Shaping a nanobody against a bacterial DUF4286 protein

A histidine sits on a helix of this bacterial DUF4286 family protein, offering a binder both a flat ring to lean on and nitrogens for hydrogen bonding. Beyond it, the surface mixes hydrophobic side chains with aspartates and runs into a strand.

The target sequence: MSDLPEHMLIVTARVDPSVESEWNHWYDAVHLPEILDCPGFLDARRYVTAFDGQREYVTVYRLASPTALDGEIFNARRGWYQFAAHVTATVRAFTALKMETGS

The starting nanobody: QVQLVESGGGLVQAGGSLRLSCAASGATFSIYIMTWFRQAPGKEREFVAAVFLSDGVTTYLPSVKGRFTISRDNAKNTVYLQMSSLKPEDTAVYYCGGIDAKSYGYRRRFKYWGQGTQVTVSS

Predicted complex (target, then binder):
């Protein structure tokens, strides 16, 4: 991403170690591209951290507007498919915070 | 910058075989994932198969798993799709795409779609 997003969808996930490699390959090769083809999805990046010995993954999608989440194509493609029993995730949209200046 | 050139399509009877080729070239070349997609008339583009350059792992659309094999020749920067047991529903234009490892994020990074190669499977 060249700039920080005005609107974004954040997906956090933990995945069972037994399928983690397969899940990551599927996510990168299949799922992420299919979501990025949905109307209103502009780009994305995946992140990982190890905290307390466990990996947590974050996907940040840049959205054109929050209405991207209402589209039929996106709602047909979302989800973890064959990995559903092995993934714990949260999905939440955010809009850039606009702070008043105290001028 | 990467250029992708697909070849090997054609007309084949149901149950037959074809091998598609995707040759990659360019001034700077670093591909993370090489991917085949297909698009039939009136349908959305559909993922078919991918191979990861880092570990050689392959991923397939379930309906082609066991019938199609993706492979690569790193020395030639070429990826192949061996298709066997072809069915009329495999009829489509097949496109090669790639995700560039030099980018840190996932964008619409299939920048280079050749003209595609037509595969037609007659019943």
């Amino acid at each position: 991403m060249s700039d920080l997003p005005e609107h974004m969808l954040i997906v956090t996930a933990r995945v069972d170690p037994s399928v983690e490699s397969e899940w990551n390959h599927w996510y990168d090769a299949v799922h992420l591209p299919e979501i990025l083809d949905c109307p209103g999805f502009l780009d994305a990046r995946r992140y990982v951290t190890a905290f307390d010995g466990q990996r947590e993954y974050v996907t940040v999608y840049r959205l054109a507007s929050p209405t991207a989440l209402d589209g039929e194509i996106f709602n047909a493609r979302r989800g973890w498919y064959q990995f559903a029993a092995h993934v714990t995730a949260t999905v939440r949209a955010f809009t850039a915070l606009k702070m008043e200046t105290g001028s | 910058q990467v250029q992708l050139v697909e070849s090997g399509g054609g007309l084949v009877q149901a149950g037959g075989s074809l091998r598609l080729s995707c040759a990659a070239s360019g001034a700077t070349f670093s591909i993370y994932i090489m991917t085949w997609f297909r698009q039939a008339p009136g349908k959305e583009r559909e993922f078919v198969a991918a191979v990861f350059l880092s570990d050689g792992v392959t991923t397939y659309l379930p309906s082609v798993k066991g019938r199609f094999t993706i492979s690569r020749d790193n020395a030639k920067n070429t990826v192949y799709l061996q298709m066997s047991s072809l069915k009329p529903e495999d009829t489509a234009v097949y496109y090669c795409g790639g995700i560039d490892a030099k980018s840190y994020g996932y964008r619409r990074r299939f920048k280079y779609w050749g003209q595609g190669t037509q595969v037609t499977v007659s019943s």

Every structure and binding outcome here is a computer prediction, not a measurement. Numbering runs sequentially along each chain rather than following an antibody scheme.

At the start, the binder's F52, D55 and V57 gather around that histidine, H25. Binder I33 rests on target D28 and A29, and binder F110 on target P33. Each candidate is built on the current lead, the best design so far, and compared with it.

1. On the matter of F52L, predicted binding suffers. This CDR2 phenylalanine spans target H25, D28 and A29, and with leucine the nanobody has no reliable placement. Leucine is still hydrophobic, so the ring's size or flatness probably matters.

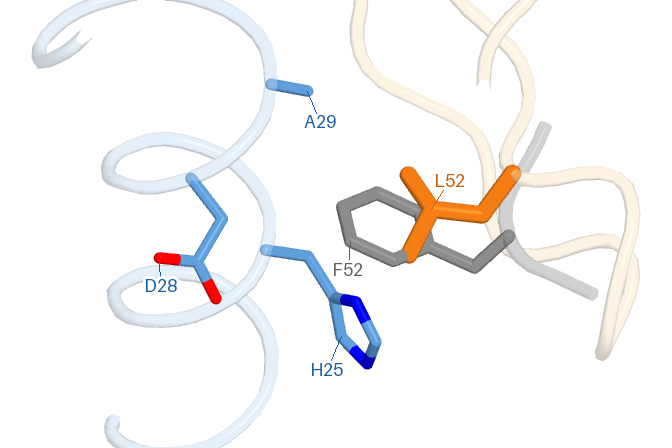
F52L beside target H25, D28 and A29, with the old side chain gray, the new one orange and target residues blue. Only one of the repeated predictions is pictured each time, with dashes for its possible hydrogen bonds; only those that persist from model to model count as bonds in the text.

2. Think of F52L/D55L/Y104W/R108W as a downgrade to predicted binding. Besides losing the ring at 52, the binder gives up the aspartate that hydrogen-bonds to target H25 and takes two bulky tryptophans into CDR3. No dependable pose emerges, and the four effects cannot be separated.

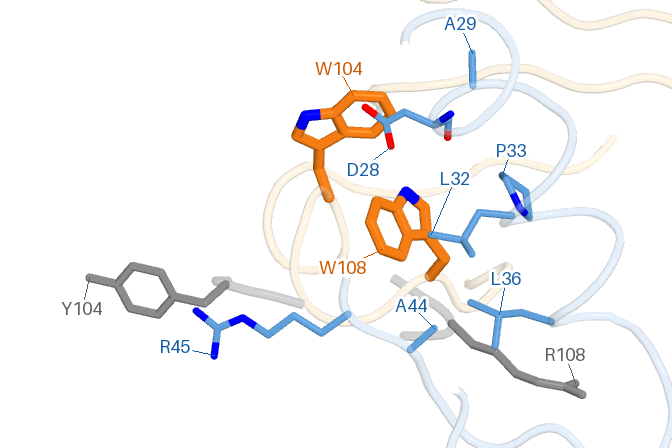
R108W and Y104W, with target residues including D28, L32, L36 and R45.

3. F52T: modelled binding deteriorates versus the current lead. Threonine is short, branched and polar, probably a poor stand-in for a ring lying across target H25, D28 and A29. The pose is uncertain, and the starting design stays.

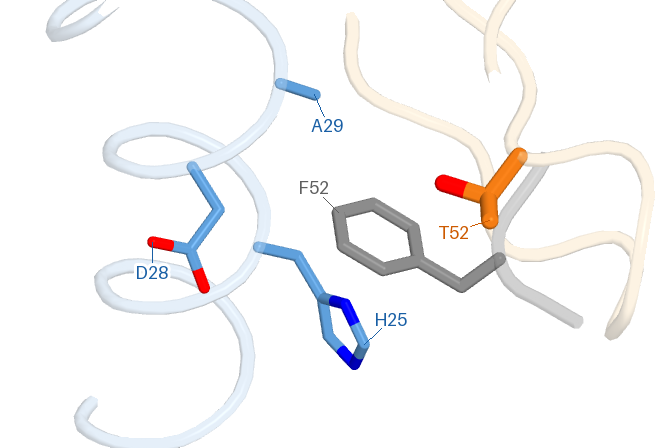
F52T beside target H25, D28 and A29.

4. With V57G, predicted binding improves, and this becomes the current lead. The CDR2 valine rests against target H25, which glycine only grazes. In CDR3, R107 loses its packing and salt bridge with target D43, while binder R109 gains a salt bridge to target D37. Removing the side chain may let the nanobody settle differently.

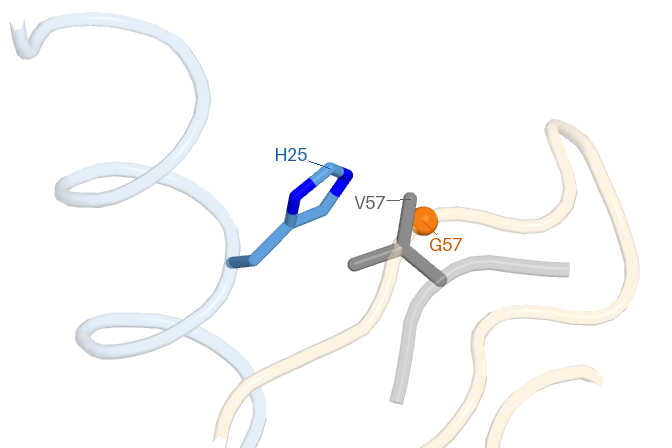
V57G next to target H25.

5. Think of I33R as a large downgrade to expected binding. Arginine might seem a natural partner for target D28, but the CDR1 isoleucine fits against both that residue and A29, and a long, charged replacement may lack room. No convincing pose remains.

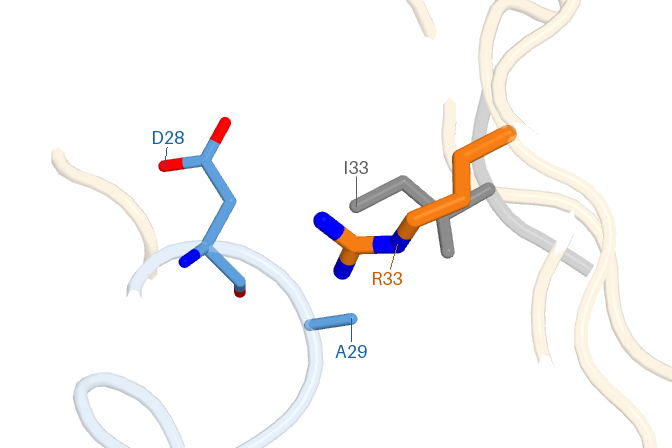
I33R with target D28 and A29.

6. F52V: computed binding deteriorates sharply versus the current lead, and the nanobody has no clear placement. Valine probably cannot cover target H25, D28 and A29 as the ring does, in keeping with the leucine and threonine results.

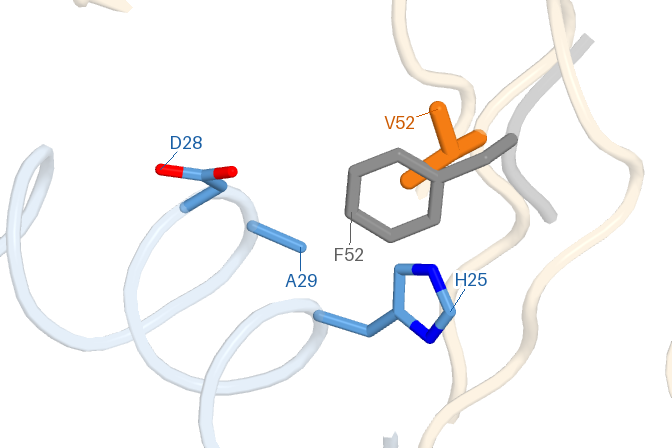
F52V alongside target H25, D28 and A29.

7. On the matter of F110Y, predicted binding improves. The CDR3 ring stays on target P33, and the tyrosine adds a hydrogen bond to the backbone of target A29, a plausible source of the gain. Binder R108 also meets target R46 and binder R109 bonds to the target's F41 backbone, though binder I33 slips off target D28. Y110 carries forward.

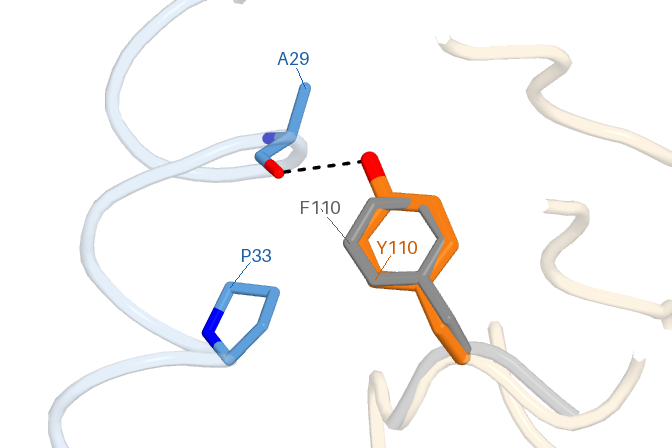
F110Y with target A29 and P33.

8. Think of Y110W as a downgrade to modelled binding. Tryptophan only brushes target A29, giving up the hydrogen bond and the fit against P33. The pose shifts, and binder R108 parts from target D28, L32 and R46. The larger ring seems to fit poorly here.

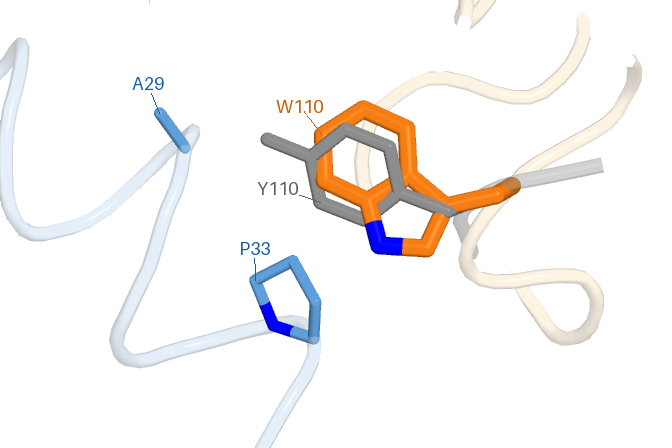
Y110W near target A29 and P33.

9. D55N: predicted binding falls far below that of the current lead. The CDR2 aspartate hydrogen-bonds to target H25, and asparagine, similar in shape but neutral, leaves no trustworthy pose. The histidine may need the negative charge, or the stronger hydrogen-bond acceptor, that a carboxylate provides.

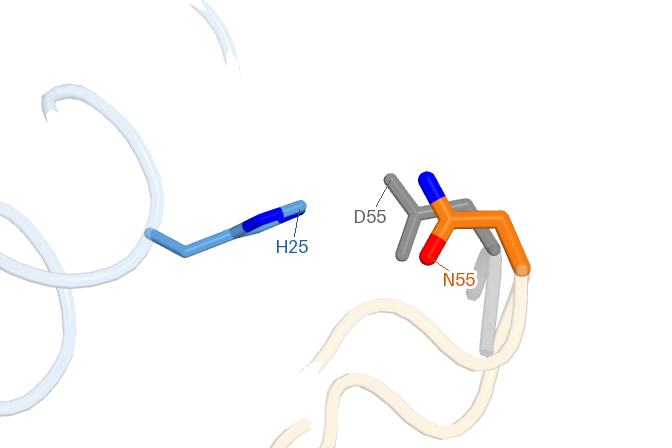
D55N beside target H25, with the variant laid onto the earlier design's pose.

10. With Y110A, expected binding suffers. Alanine keeps neither of the tyrosine's contacts, and binder R108 again lets go of target D28, L32 and R46. New contacts from binder I33 and Y104 do not compensate. Position 110 appears to want both tyrosine's size and its hydroxyl.

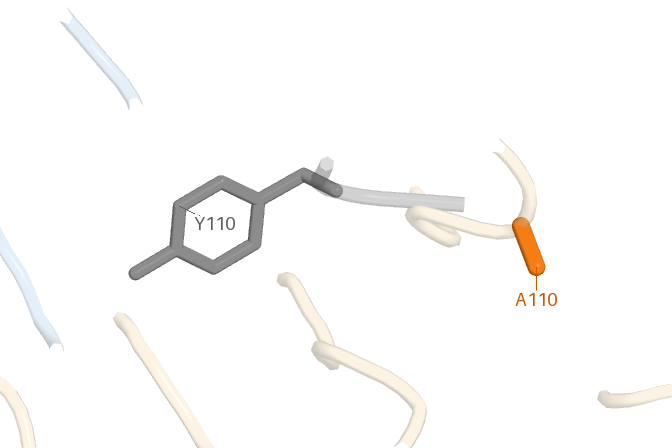
Y110A, with the old binder laid onto the new pose and no target residue close enough to draw.

11. Think of G57I/Y104F/R107Y/Y110E as a major downgrade to predicted binding. The set returns bulk to binder position 57 and swaps the ring on target P33 for a charged glutamate. Either could hurt, but with four substitutions and no settled pose, the cause stays open.

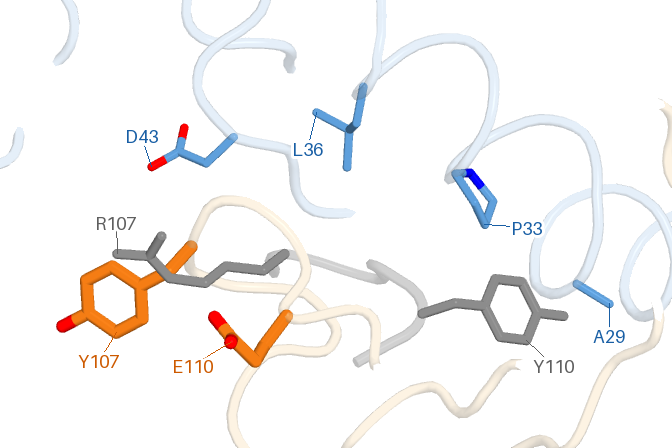
R107Y and Y110E with target A29, P33, L36 and D43.

12. F52L, now alongside G57 and Y110: modelled binding deteriorates versus the current lead. This time a pose holds, and leucine reaches target H25 but not D28 or A29. Binder R108 also leaves target R46. This supports the idea that phenylalanine's breadth is what counts.

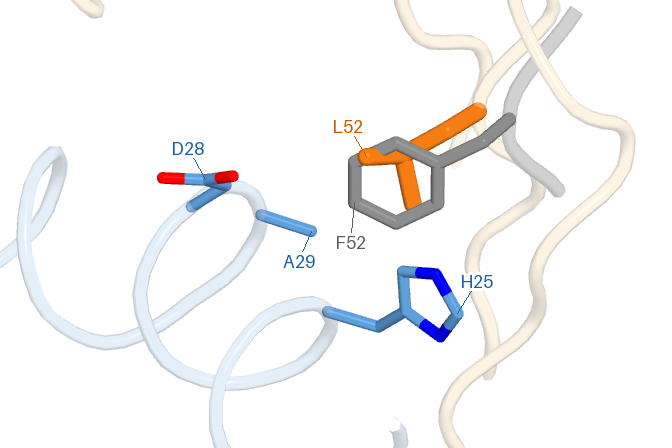
F52L with target H25, D28 and A29.

13. On the matter of R107Q, predicted binding is essentially unaffected. The CDR3 arginine only skims target L36, D43 and A44, whereas glutamine lies against D43 and hydrogen-bonds to the target's L42 backbone. These contacts bring no clear benefit, so R107 stays.

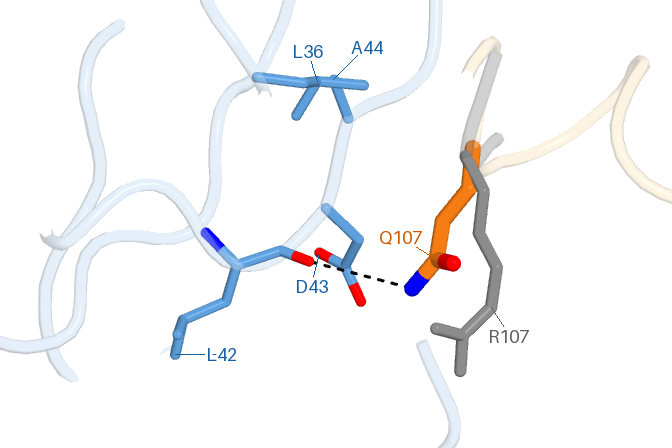
R107Q among target L36, L42, D43 and A44.

14. Think of M34V/A101K/Y106T/R108P as an upgrade to computed binding, and all four carry forward. Binder positions 34 in CDR1 and 101 in CDR3 make no lasting target contact before or after. Proline at 108 gives up a salt bridge to target D28 and packing on L32 and R46, but also removes a positive charge from beside that target arginine. The backbone hydrogen bond with target A44 passes from binder Y106 to G105, binder R107 bonds to the target's L36 backbone, and binder I33 regains target D28. Less repulsion or a reseated loop may explain the gain, though no single substitution can claim it.

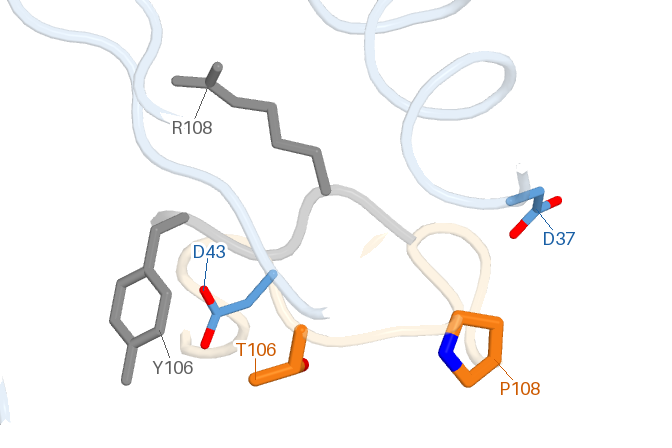
R108P and Y106T with target D37 and D43, the old binder laid onto the new pose.

15. R109I: predicted binding improves over the current lead, and the substitution is kept. This CDR3 arginine lies on target L32, P33 and L36, all nonpolar. Isoleucine holds P33 and L36, probably without the cost of partly burying a charge. Binder Y32 and Y104 also gain hydrogen bonds to target D28.

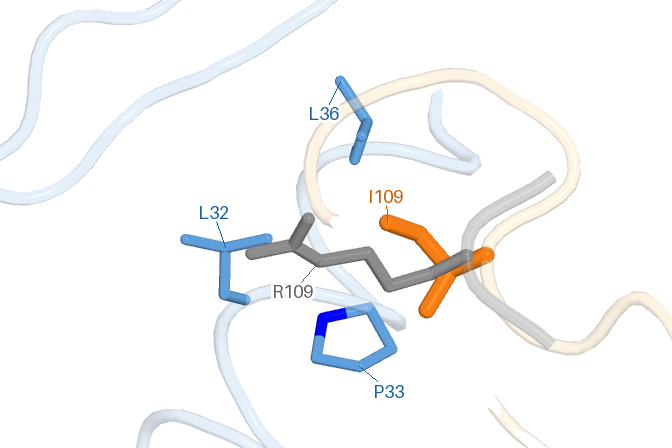
R109I with target L32, P33 and L36.

16. With I99K, expected binding suffers badly. Both side chains make only glancing target contact from CDR3, so direct contacts explain little. Binder Y32 and Y104 lose their hydrogen bonds to target D28, however, and binder R107 stops packing against target L36, suggesting that lysine unsettles its neighbors.

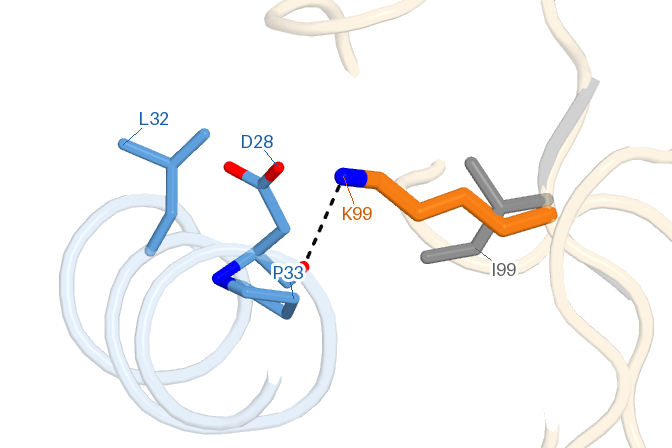
I99K near target D28, L32 and P33.

17. Think of Y104F as neutral for predicted binding. The CDR3 ring still covers target D28 and L32 but loses its hydrogen bond to the D28 backbone, while binder Y32 gains packing on that aspartate. This hydroxyl seems dispensable, though the current lead keeps it.

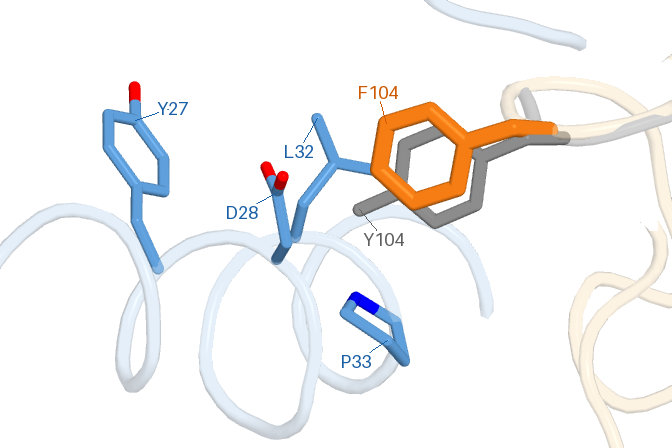
Y104F among target Y27, D28, L32 and P33.

18. Y32G: modelled binding holds about steady versus the current lead. Glycine removes the CDR1 hydrogen bond to target D28, and binder Y104 loses its own as well. These bonds may be worth little more than bonds to water. The substitution is not adopted.

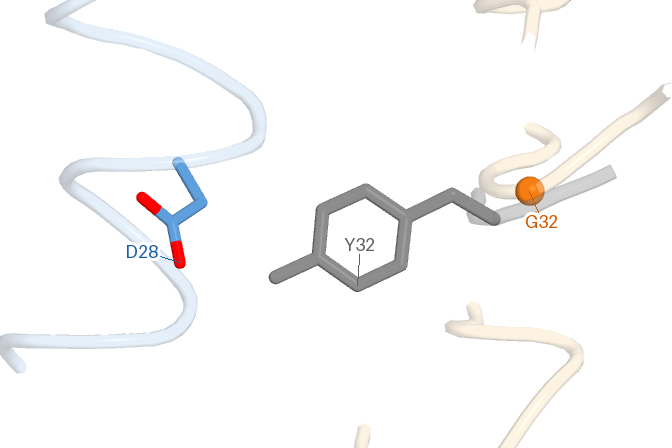
Y32G next to target D28.

The best design overall is candidate 15, which carries M34V/V57G/A101K/Y106T/R108P/R109I/F110Y. It has a confidently modelled interface and is predicted to bind far better than the start.

Its sequence: QVQLVESGGGLVQAGGSLRLSCAASGATFSIYIVTWFRQAPGKEREFVAAVFLSDGGTTYLPSVKGRFTISRDNAKNTVYLQMSSLKPEDTAVYYCGGIDKKSYGTRPIYKYWGQGTQVTVSS

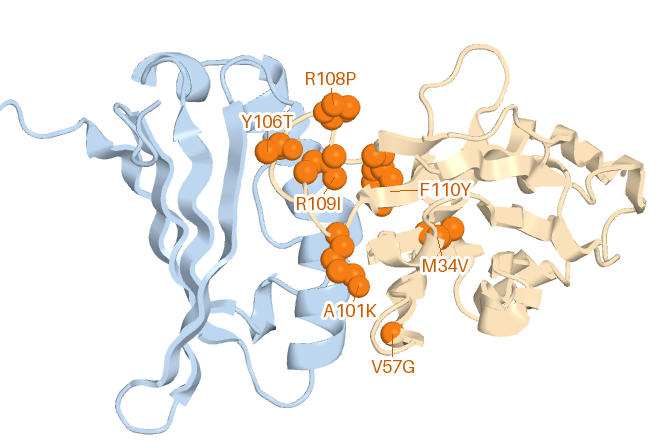
The final complex, with the target pale blue, the binder pale orange and side chains that differ from the start as orange spheres.

So what does this target want? Around its H25, the predictions favor a binder with a broad aromatic ring at 52, a carboxylate at 55 and glycine rather than valine at 57. Along target A29, P33 and L36, they favor tyrosine at binder position 110 and a hydrophobic isoleucine at 109.

Other contacts round out the modelled interface. Binder G105 pairs with the target's A44 backbone, and binder R107 ends up salt-bridged to target D37. Binder F47, T59 and K65 meet target V30, W26 and E22 respectively, but are untested. The hydrogen bonds from binder Y32 and Y104 appear optional.

The predictions argue against shrinking binder position 52, neutralizing 55, putting alanine or tryptophan at 110, or replacing the isoleucines at 33 and 99 with positive charges, even with the target's acidic D28 close by.